Engineer: The target is a bacterial hypoxanthine phosphoribosyltransferase.

Target sequence: MSLSPFISKDHIAQLNQKLGQKISKDYASLLGPDESLLVVVTLKGAMIFGSDLIREITVPMELDFVRLASYGSGTKSSGAVRFLKDMEASPEGRHILVLDEIVDSGRTLAFLTEHLKAFSPKSVRLCSLLSKPSRREIEVKLDYLGMEIEDKFVVGYGLDFGEKYRNLPDICILN

Starting minibinder sequence: HKISEEDKKIIKKLEKIEDILDEILPILYALVKKAGGEDAKRIRKMIKLVNKLGSLVYKEIERRK

Predicted starting complex, target first:
């Protein structure tokens, strides 16, 4: 197995700066005078992206986390999603931005979006650093996207293979 | 990692519970879409409890694998 450079840390920083500027501009016009943006990071893969992106956000914000697992063991169709960790804050009445590191099938984000909307938020928007549209099974609206990528197996910057490689500063293709 | 025959039987029962929860959860989401006010708050509480039960069942299955 070998690693090929794909998206450098400097390119990732540029993507984060662009995303942060657009998010900050949009929410500056949406937030009321005493409101804050509730940013919800999907663990574990988006933790590094989330830590970098939120420091590019210039509106008042609060940070929260969810952890989801997909499962399917011959008793049900694959694609069922479970909370392993729910967020602490209530979604009710909040402007919510969900951060994910990569969207391939769209199943976890579709589930999370439906869940959040059931609690009457003011808004729910989705941000992903990467998108693999070739792997999409359920359509999701990505309000903020870093970049689309081809069907390559990527690791680094929080992305793992068997819990390994999350600590790589670059995003690499695993061959 | 060999799974004991006793654990295989327990996992099958727990997976049946997962199937039941996966039938319940969409009904609750459909109900909450039509509800307002205090009705919606009660249904959201049910959703939270079903999701928490689902999390516990999932973790119990994974512990035995």
């Amino acid at each position: 197995m070998s690693l090929s450079p794909f998206i450098s840390k400097d390119h990732i920083a540029q993507l984060n700066q662009k995303l942060g500027q657009k998010i900050s501009k949009d929410y500056a016009s949406l937030l009321g005078p005493d409101e804050s943006l509730l940013v919800v990071v999907t663990l574990k893969g988006a933790m590094i992206f989330g830590s970098d992106l939120i420091r590019e956000i210039t509106v008042p914000m609060e940070l929260d986390f969810v952890r989801l697992a997909s499962y399917g063991s011959g008793t049900k169709s694959s694609g069922a999603v479970r909370f392993l960790k729910d967020m602490e804050a209530s979604p009710e009445g909040r402007h919510i931005l969900v951060l994910d590191e990569i969207v391939d099938s769209g199943r976890t984000l579709a589930f999370l979006t439906e869940h959040l909307k059931a609690f009457s938020p003011k808004s729910v928007r989705l941000c992903s650093l990467l998108s693999k549209p070739s792997r999409r099974e359920i359509e999701v609206k990505l309000d903020y996207l870093g970049m689309e990528i081809e069907d390559k197996f990527v690791v680094g910057y929080g992305l793992d293979f068997g819990e390994k490689y999350r600590n790589l500063p670059d995003i690499c293709i695993l061959n | 990692h060999k799974i004991s025959e006793e654990d295989k039987k327990i996992i099958k029962k727990l997976e049946k519970i997962e199937d039941i929860l996966d039938e319940i959860l969409p009904i609750l989401y459909a109900l909450v879409k039509k509800a307002g006010g205090e009705d919606a708050k009660r249904i959201r509480k049910m959703i939270k409890l079903v999701n928490k039960l689902g999390s516990l069942v999932y973790k119990e299955i994974e512990r035995r694998k």

Analyst: All the structures and binding outcomes here are computed predictions rather than measurements.

Engineer: Is the variant with Y to G at binder position 29 a stronger binder?

Analyst: No, it's predicted to be weaker, so the starting design stays. Y29, on the binder's first helix, hydrogen-bonds to target H115 and rests against H115 and A118. Glycine has no side chain to do either, which probably explains the drop. Binder I47 also loses touch with target F119, and a new salt bridge from binder K48 to target D86 doesn't compensate.

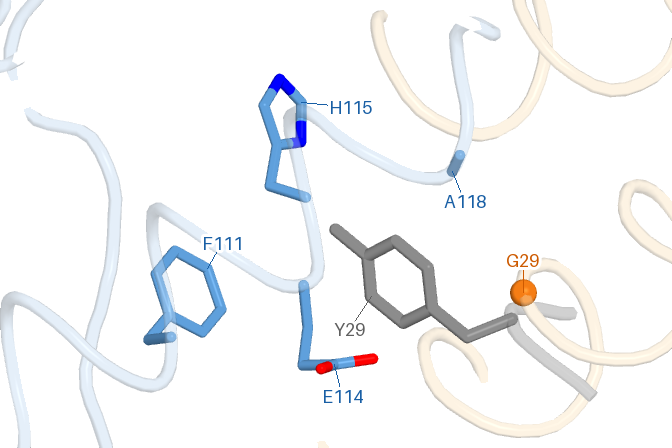
Y to G at position 29, with the old side chain gray, the new residue orange, and target F111, E114, H115 and A118 blue. Throughout, dashed lines are the polar contacts of just the one model drawn; only those that persist from model to model count as bonds in the text.

Engineer: How would L to R at position 21, with K to F at position 48, change engagement with the target?

Analyst: It greatly weakens predicted engagement. Binder L21 only grazes target R82, while K48, on the second helix, lies against target F119. The variant can't be placed reliably, so its contacts are unknown. An arginine near R82 might be repelled, but either substitution could be responsible.

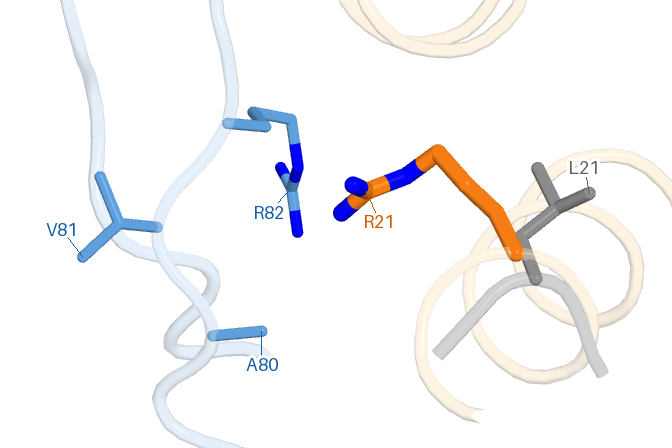
L to R at position 21, with target A80, V81 and R82.

Engineer: I'm deciding whether to order D to N at position 22 with R to N at position 44. Does it bind better or worse than the starting design?

Analyst: Far worse in the prediction, with no dependable binding arrangement. Binder D22 hydrogen-bonds to target Y71 and forms a salt bridge with R82. Binder R44 lies against target F119 and hydrogen-bonds to S120 and the A118 backbone. Asparagine lacks the charge of one and the reach of the other, and either loss could matter.

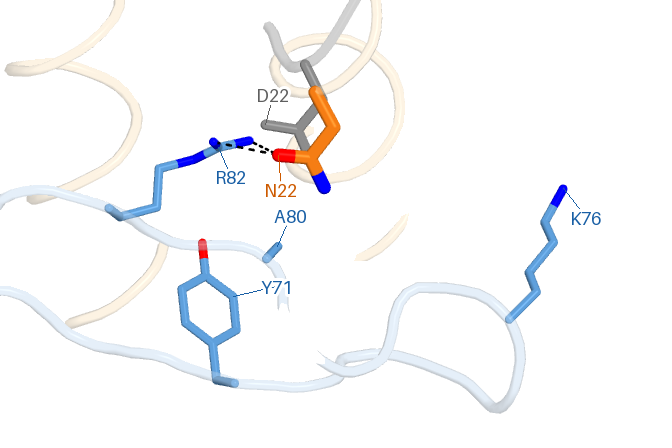
D to N at position 22, with target Y71, K76, A80 and R82.

Engineer: Would D to Q at position 22, with V to L at position 32, leave binding any different?

Analyst: Yes, it's expected to be weaker, and the variant's placement is uncertain. Glutamine can't reproduce D22's salt bridge with target R82, and leucine adds bulk where binder V32 meets target A118. Their effects can't be separated.

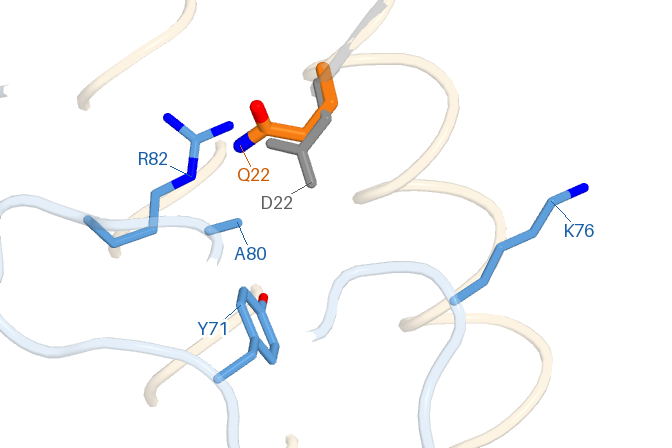
D to Q at position 22, with target Y71, K76, A80 and R82.

Engineer: Would Y to F at position 58 be a gain or a loss for binding?

Analyst: Neither, as modelled, so the starting design remains the best design so far. Binder Y58 sits against target A69, Y71 and L84. Phenylalanine keeps those contacts and also reaches R82, suggesting that the hydroxyl contributes little.

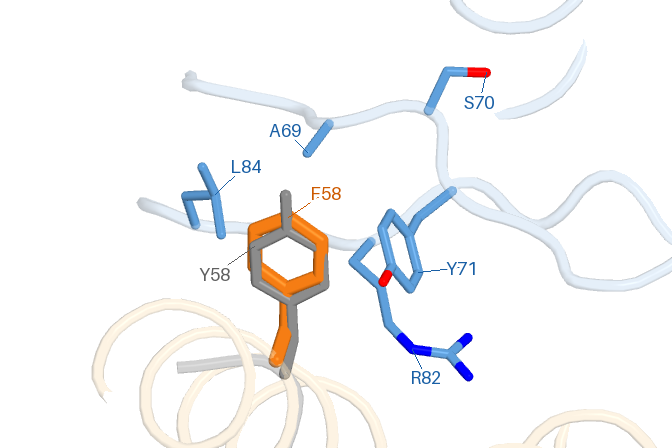
Y to F at position 58, with target A69, S70, Y71, R82 and L84.

Engineer: Is the variant with L to S at position 25 and R to Q at position 44 a stronger binder?

Analyst: Yes, it's predicted to be stronger, and both substitutions carry forward. Serine gives up binder L25's contact with target F111. Glutamine keeps the hydrogen bond to the target's A118 backbone and the contact with F119, but drops the bond to S120. Position 44 evidently can do without a positive charge. Still, these contacts don't explain the gain, and neither substitution can take the credit alone.

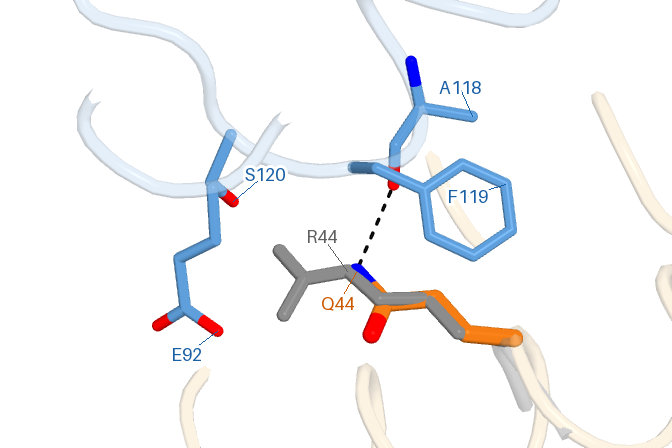
R to Q at position 44, with target E92, A118, F119 and S120.

Engineer: How would D to N at position 19 change this new design's engagement?

Analyst: Computed engagement is essentially unchanged, so D19 stays. In this design it has no lasting contact with the target, and asparagine only brushes target S77. The charge here seems to matter little.

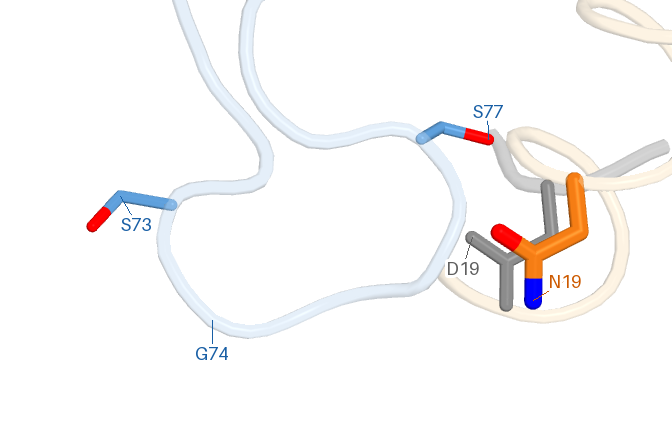
D to N at position 19, with target S73, G74 and S77.

Engineer: Suppose I order N to I at position 51. Does it bind better or worse than the best design so far?

Analyst: Better; predicted binding improves, and I51 is kept. On the binder's second helix, N51 touches target F83, while isoleucine touches both F83 and D86. A hydrophobic side chain probably suits the phenylalanine ring better than a polar amide does. The gain comes despite binder E18 and Y58 losing contact with target Y71 and A69, respectively, and binder K59 losing its hydrogen bond to the target's L84 backbone.

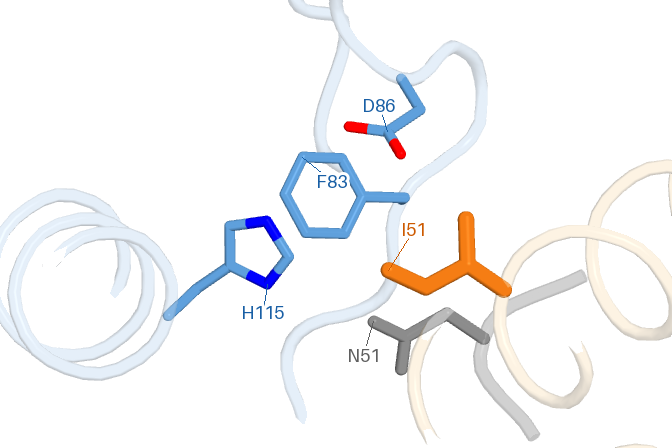
N to I at position 51, with target F83, D86 and H115.

Engineer: Would V to D at position 32 make it bind any differently?

Analyst: Yes, much more weakly, according to the prediction. Both residues touch target A118, but aspartate brings a charge to a nonpolar methyl group, probably shedding water with no partner to repay the cost. Binder Y29 also loses the contacts it has with target F111 and E114 in the best design so far.

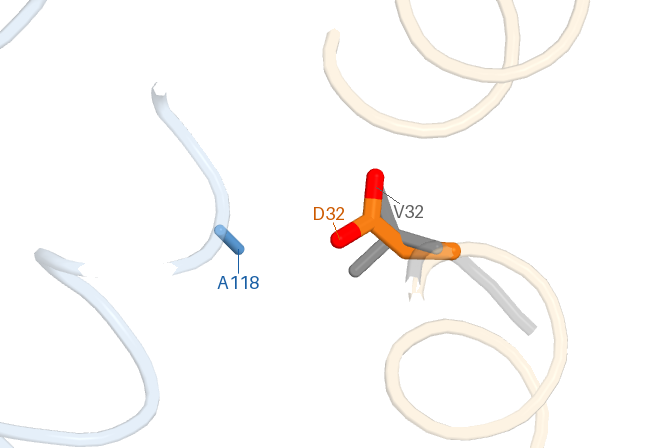
V to D at position 32, with target A118.

Engineer: Would Q to F at position 44 be a gain or a loss?

Analyst: A large predicted loss. Phenylalanine still meets target F119, but can't supply glutamine's hydrogen bond to the A118 backbone. Binder Y29 parts from target F111 and E114, and binder K41 loses its salt bridge with target E92. New hydrogen bonds from binder E18 to target Y71 and R82 don't make up for this. The bond to A118 may help seat this end of the binder.

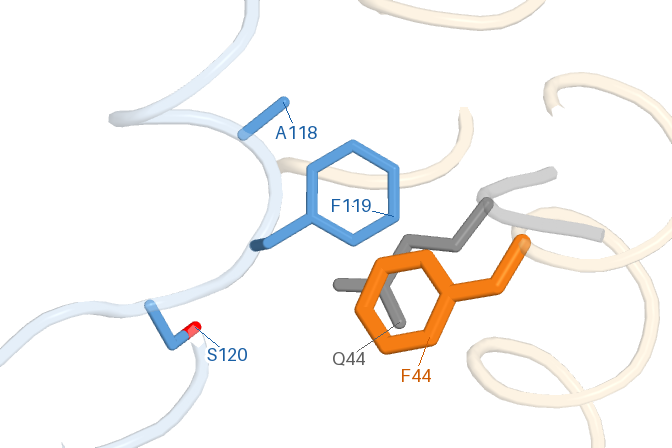
Q to F at position 44, with target A118, F119 and S120.

Engineer: Does K to E at position 16 make a stronger binder?

Analyst: No, it's expected to bind about as well, and K16 stays. Neither residue makes a persistent target contact from this spot on the first helix, which is probably why reversing the charge is tolerated.

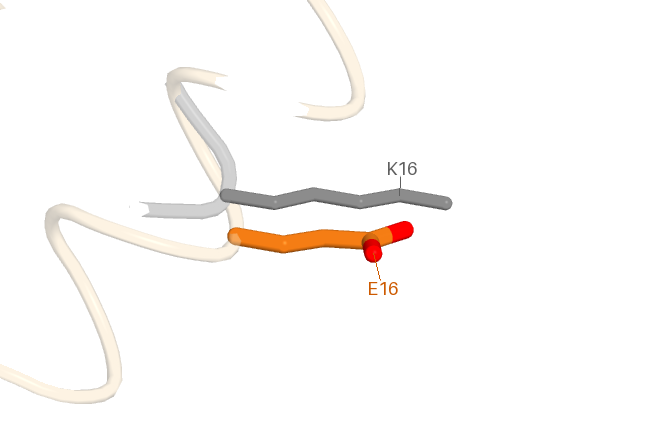
K to E at position 16, with no target residue near enough to draw.

Engineer: How would K to H at position 41, with Q to T at position 44, change engagement?

Analyst: It weakens modelled engagement. Histidine loses binder K41's salt bridge with target E92. Threonine stays against target F119 but misses the hydrogen bond to the A118 backbone, perhaps because it's too short. Either missing interaction could account for the drop.

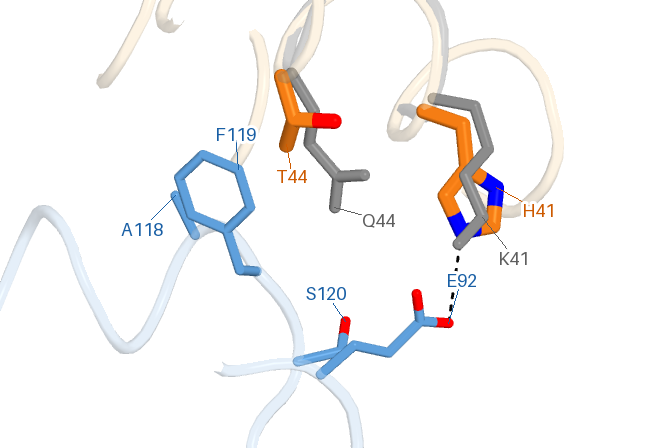
Q to T at position 44 and K to H at position 41, with target E92, A118, F119 and S120.

Engineer: I'm weighing an order for V to W at position 32. Is it better or worse than the best design so far?

Analyst: Far worse; predicted binding drops sharply. Tryptophan keeps valine's contact with target A118, reaches K117 and adds a hydrogen bond to the A118 backbone. But binder Y29 loses contact with target F111. The bulky ring may disturb the neighboring fit by more than its own contacts are worth.

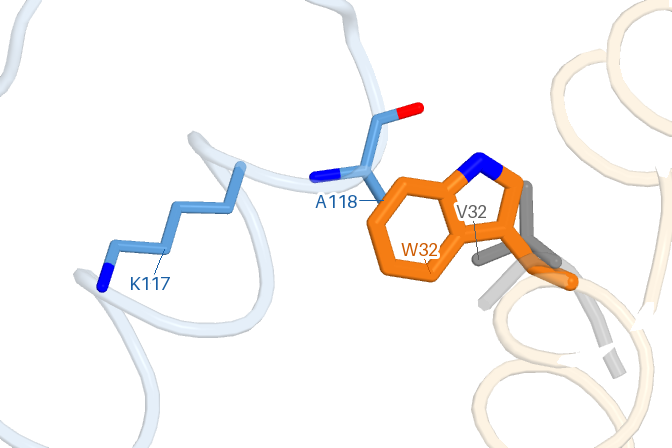
V to W at position 32, with target K117 and A118.

Engineer: Would Q to W at position 44, with I to L at position 51, leave binding any different?

Analyst: Yes, it's predicted to be far weaker, with no trustworthy placement on the target. Tryptophan may be too large to reproduce Q44's fit at target A118 and F119, while leucine branches differently from isoleucine beside target F83 and D86. This variant doesn't show whether leucine alone would be tolerated.

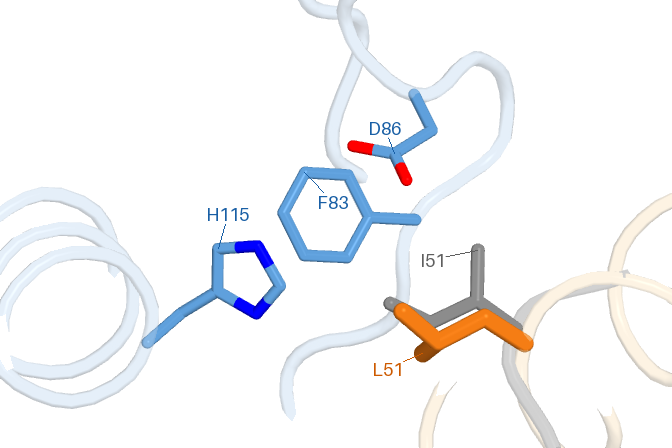
I to L at position 51, with the variant laid onto the earlier design's pose beside target F83, D86 and H115.

Engineer: Would Y to W at position 29 be a gain or a loss?

Analyst: A large loss, as computed. Binder Y29 nestles against target F111, E114, H115 and A118 and hydrogen-bonds to H115. Tryptophan retains only F111 and E114, and the binder shifts. Its E18 gains hydrogen bonds to target Y71 and R82, but its I51 leaves target D86 and its S55 loses a hydrogen bond to the target's L84 backbone. Since glycine also fares worse, the site seems to favor tyrosine's particular shape and hydroxyl.

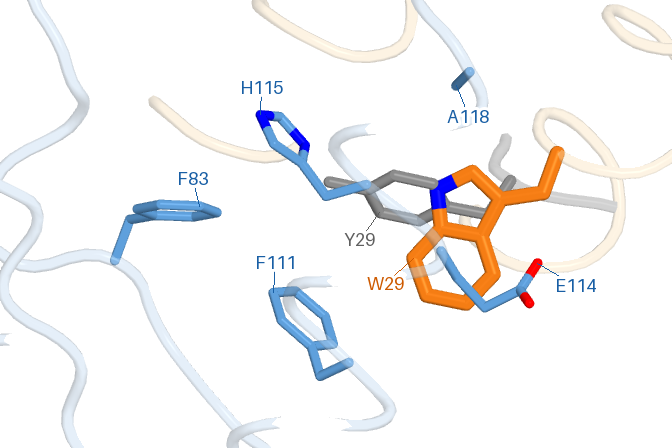
Y to W at position 29, with target F83, F111, E114, H115 and A118.

Engineer: Is the variant with K to M at position 48 a stronger binder?

Analyst: No, it's predicted to be weaker. Methionine lies against target F119 as lysine does, but binder I51 loses contact with target D86. Lysine's charge may help near that acidic residue, though the contacts don't establish this.

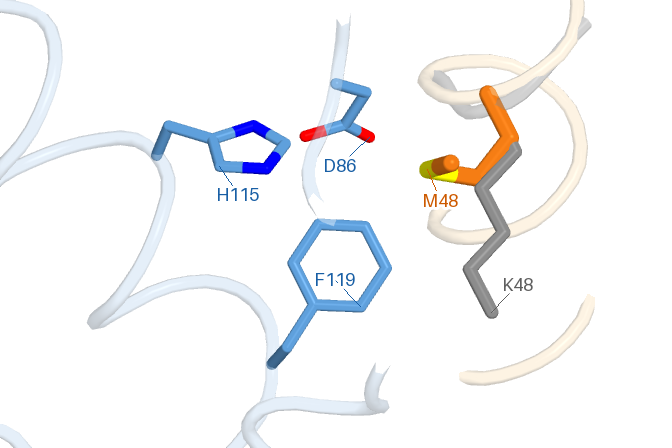
K to M at position 48, with target D86, H115 and F119.

Engineer: Which design comes out best overall?

Analyst: The one carrying L to S at position 25, R to Q at position 44 and N to I at position 51. It's predicted to bind far better than the start, and its interface is modelled with confidence.

Final sequence: HKISEEDKKIIKKLEKIEDILDEISPILYALVKKAGGEDAKRIQKMIKLVIKLGSLVYKEIERRK

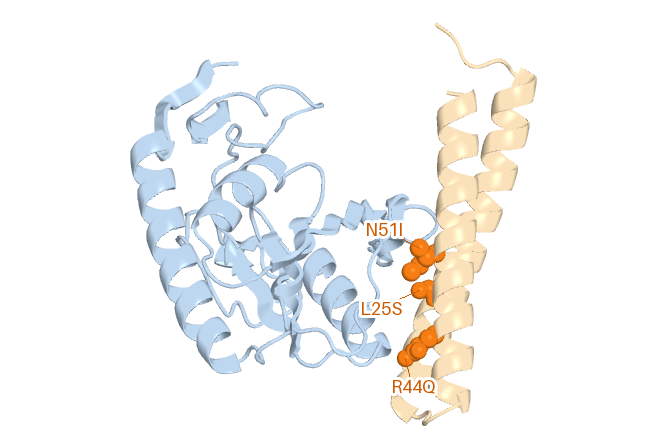
The whole final complex, with the target pale blue, the binder pale orange, and side chains that differ from the start as orange spheres.

Engineer: What does this target want from a binder?

Analyst: The predictions favor a close fit against the target's helix from F111 to F119 and its strand around R82 to L84. On the binder's first helix, that means tyrosine at 29, hydrogen-bonded to target H115, and a small nonpolar residue such as valine at 32 against target A118. Acidic residues at 18 and 22 pair with target R82, though 18 is never varied and 22 changes only alongside other positions.

On the second helix, they favor glutamine at 44, reaching the target's A118 backbone, hydrophobic isoleucine at 51 against target F83, and lysine at 48, which joins binder I47 against target F119. Binder K41 pairs with target E92, while binder S55 and Y58 meet target L84. Phenylalanine at 58, asparagine at 19 and glutamate at 16 each make little difference where tried.

The predictions argue against glycine or tryptophan at 29, aspartate or tryptophan at 32, phenylalanine at 44 and methionine at 48. More tentatively, they favor keeping the charges at 22 and 41.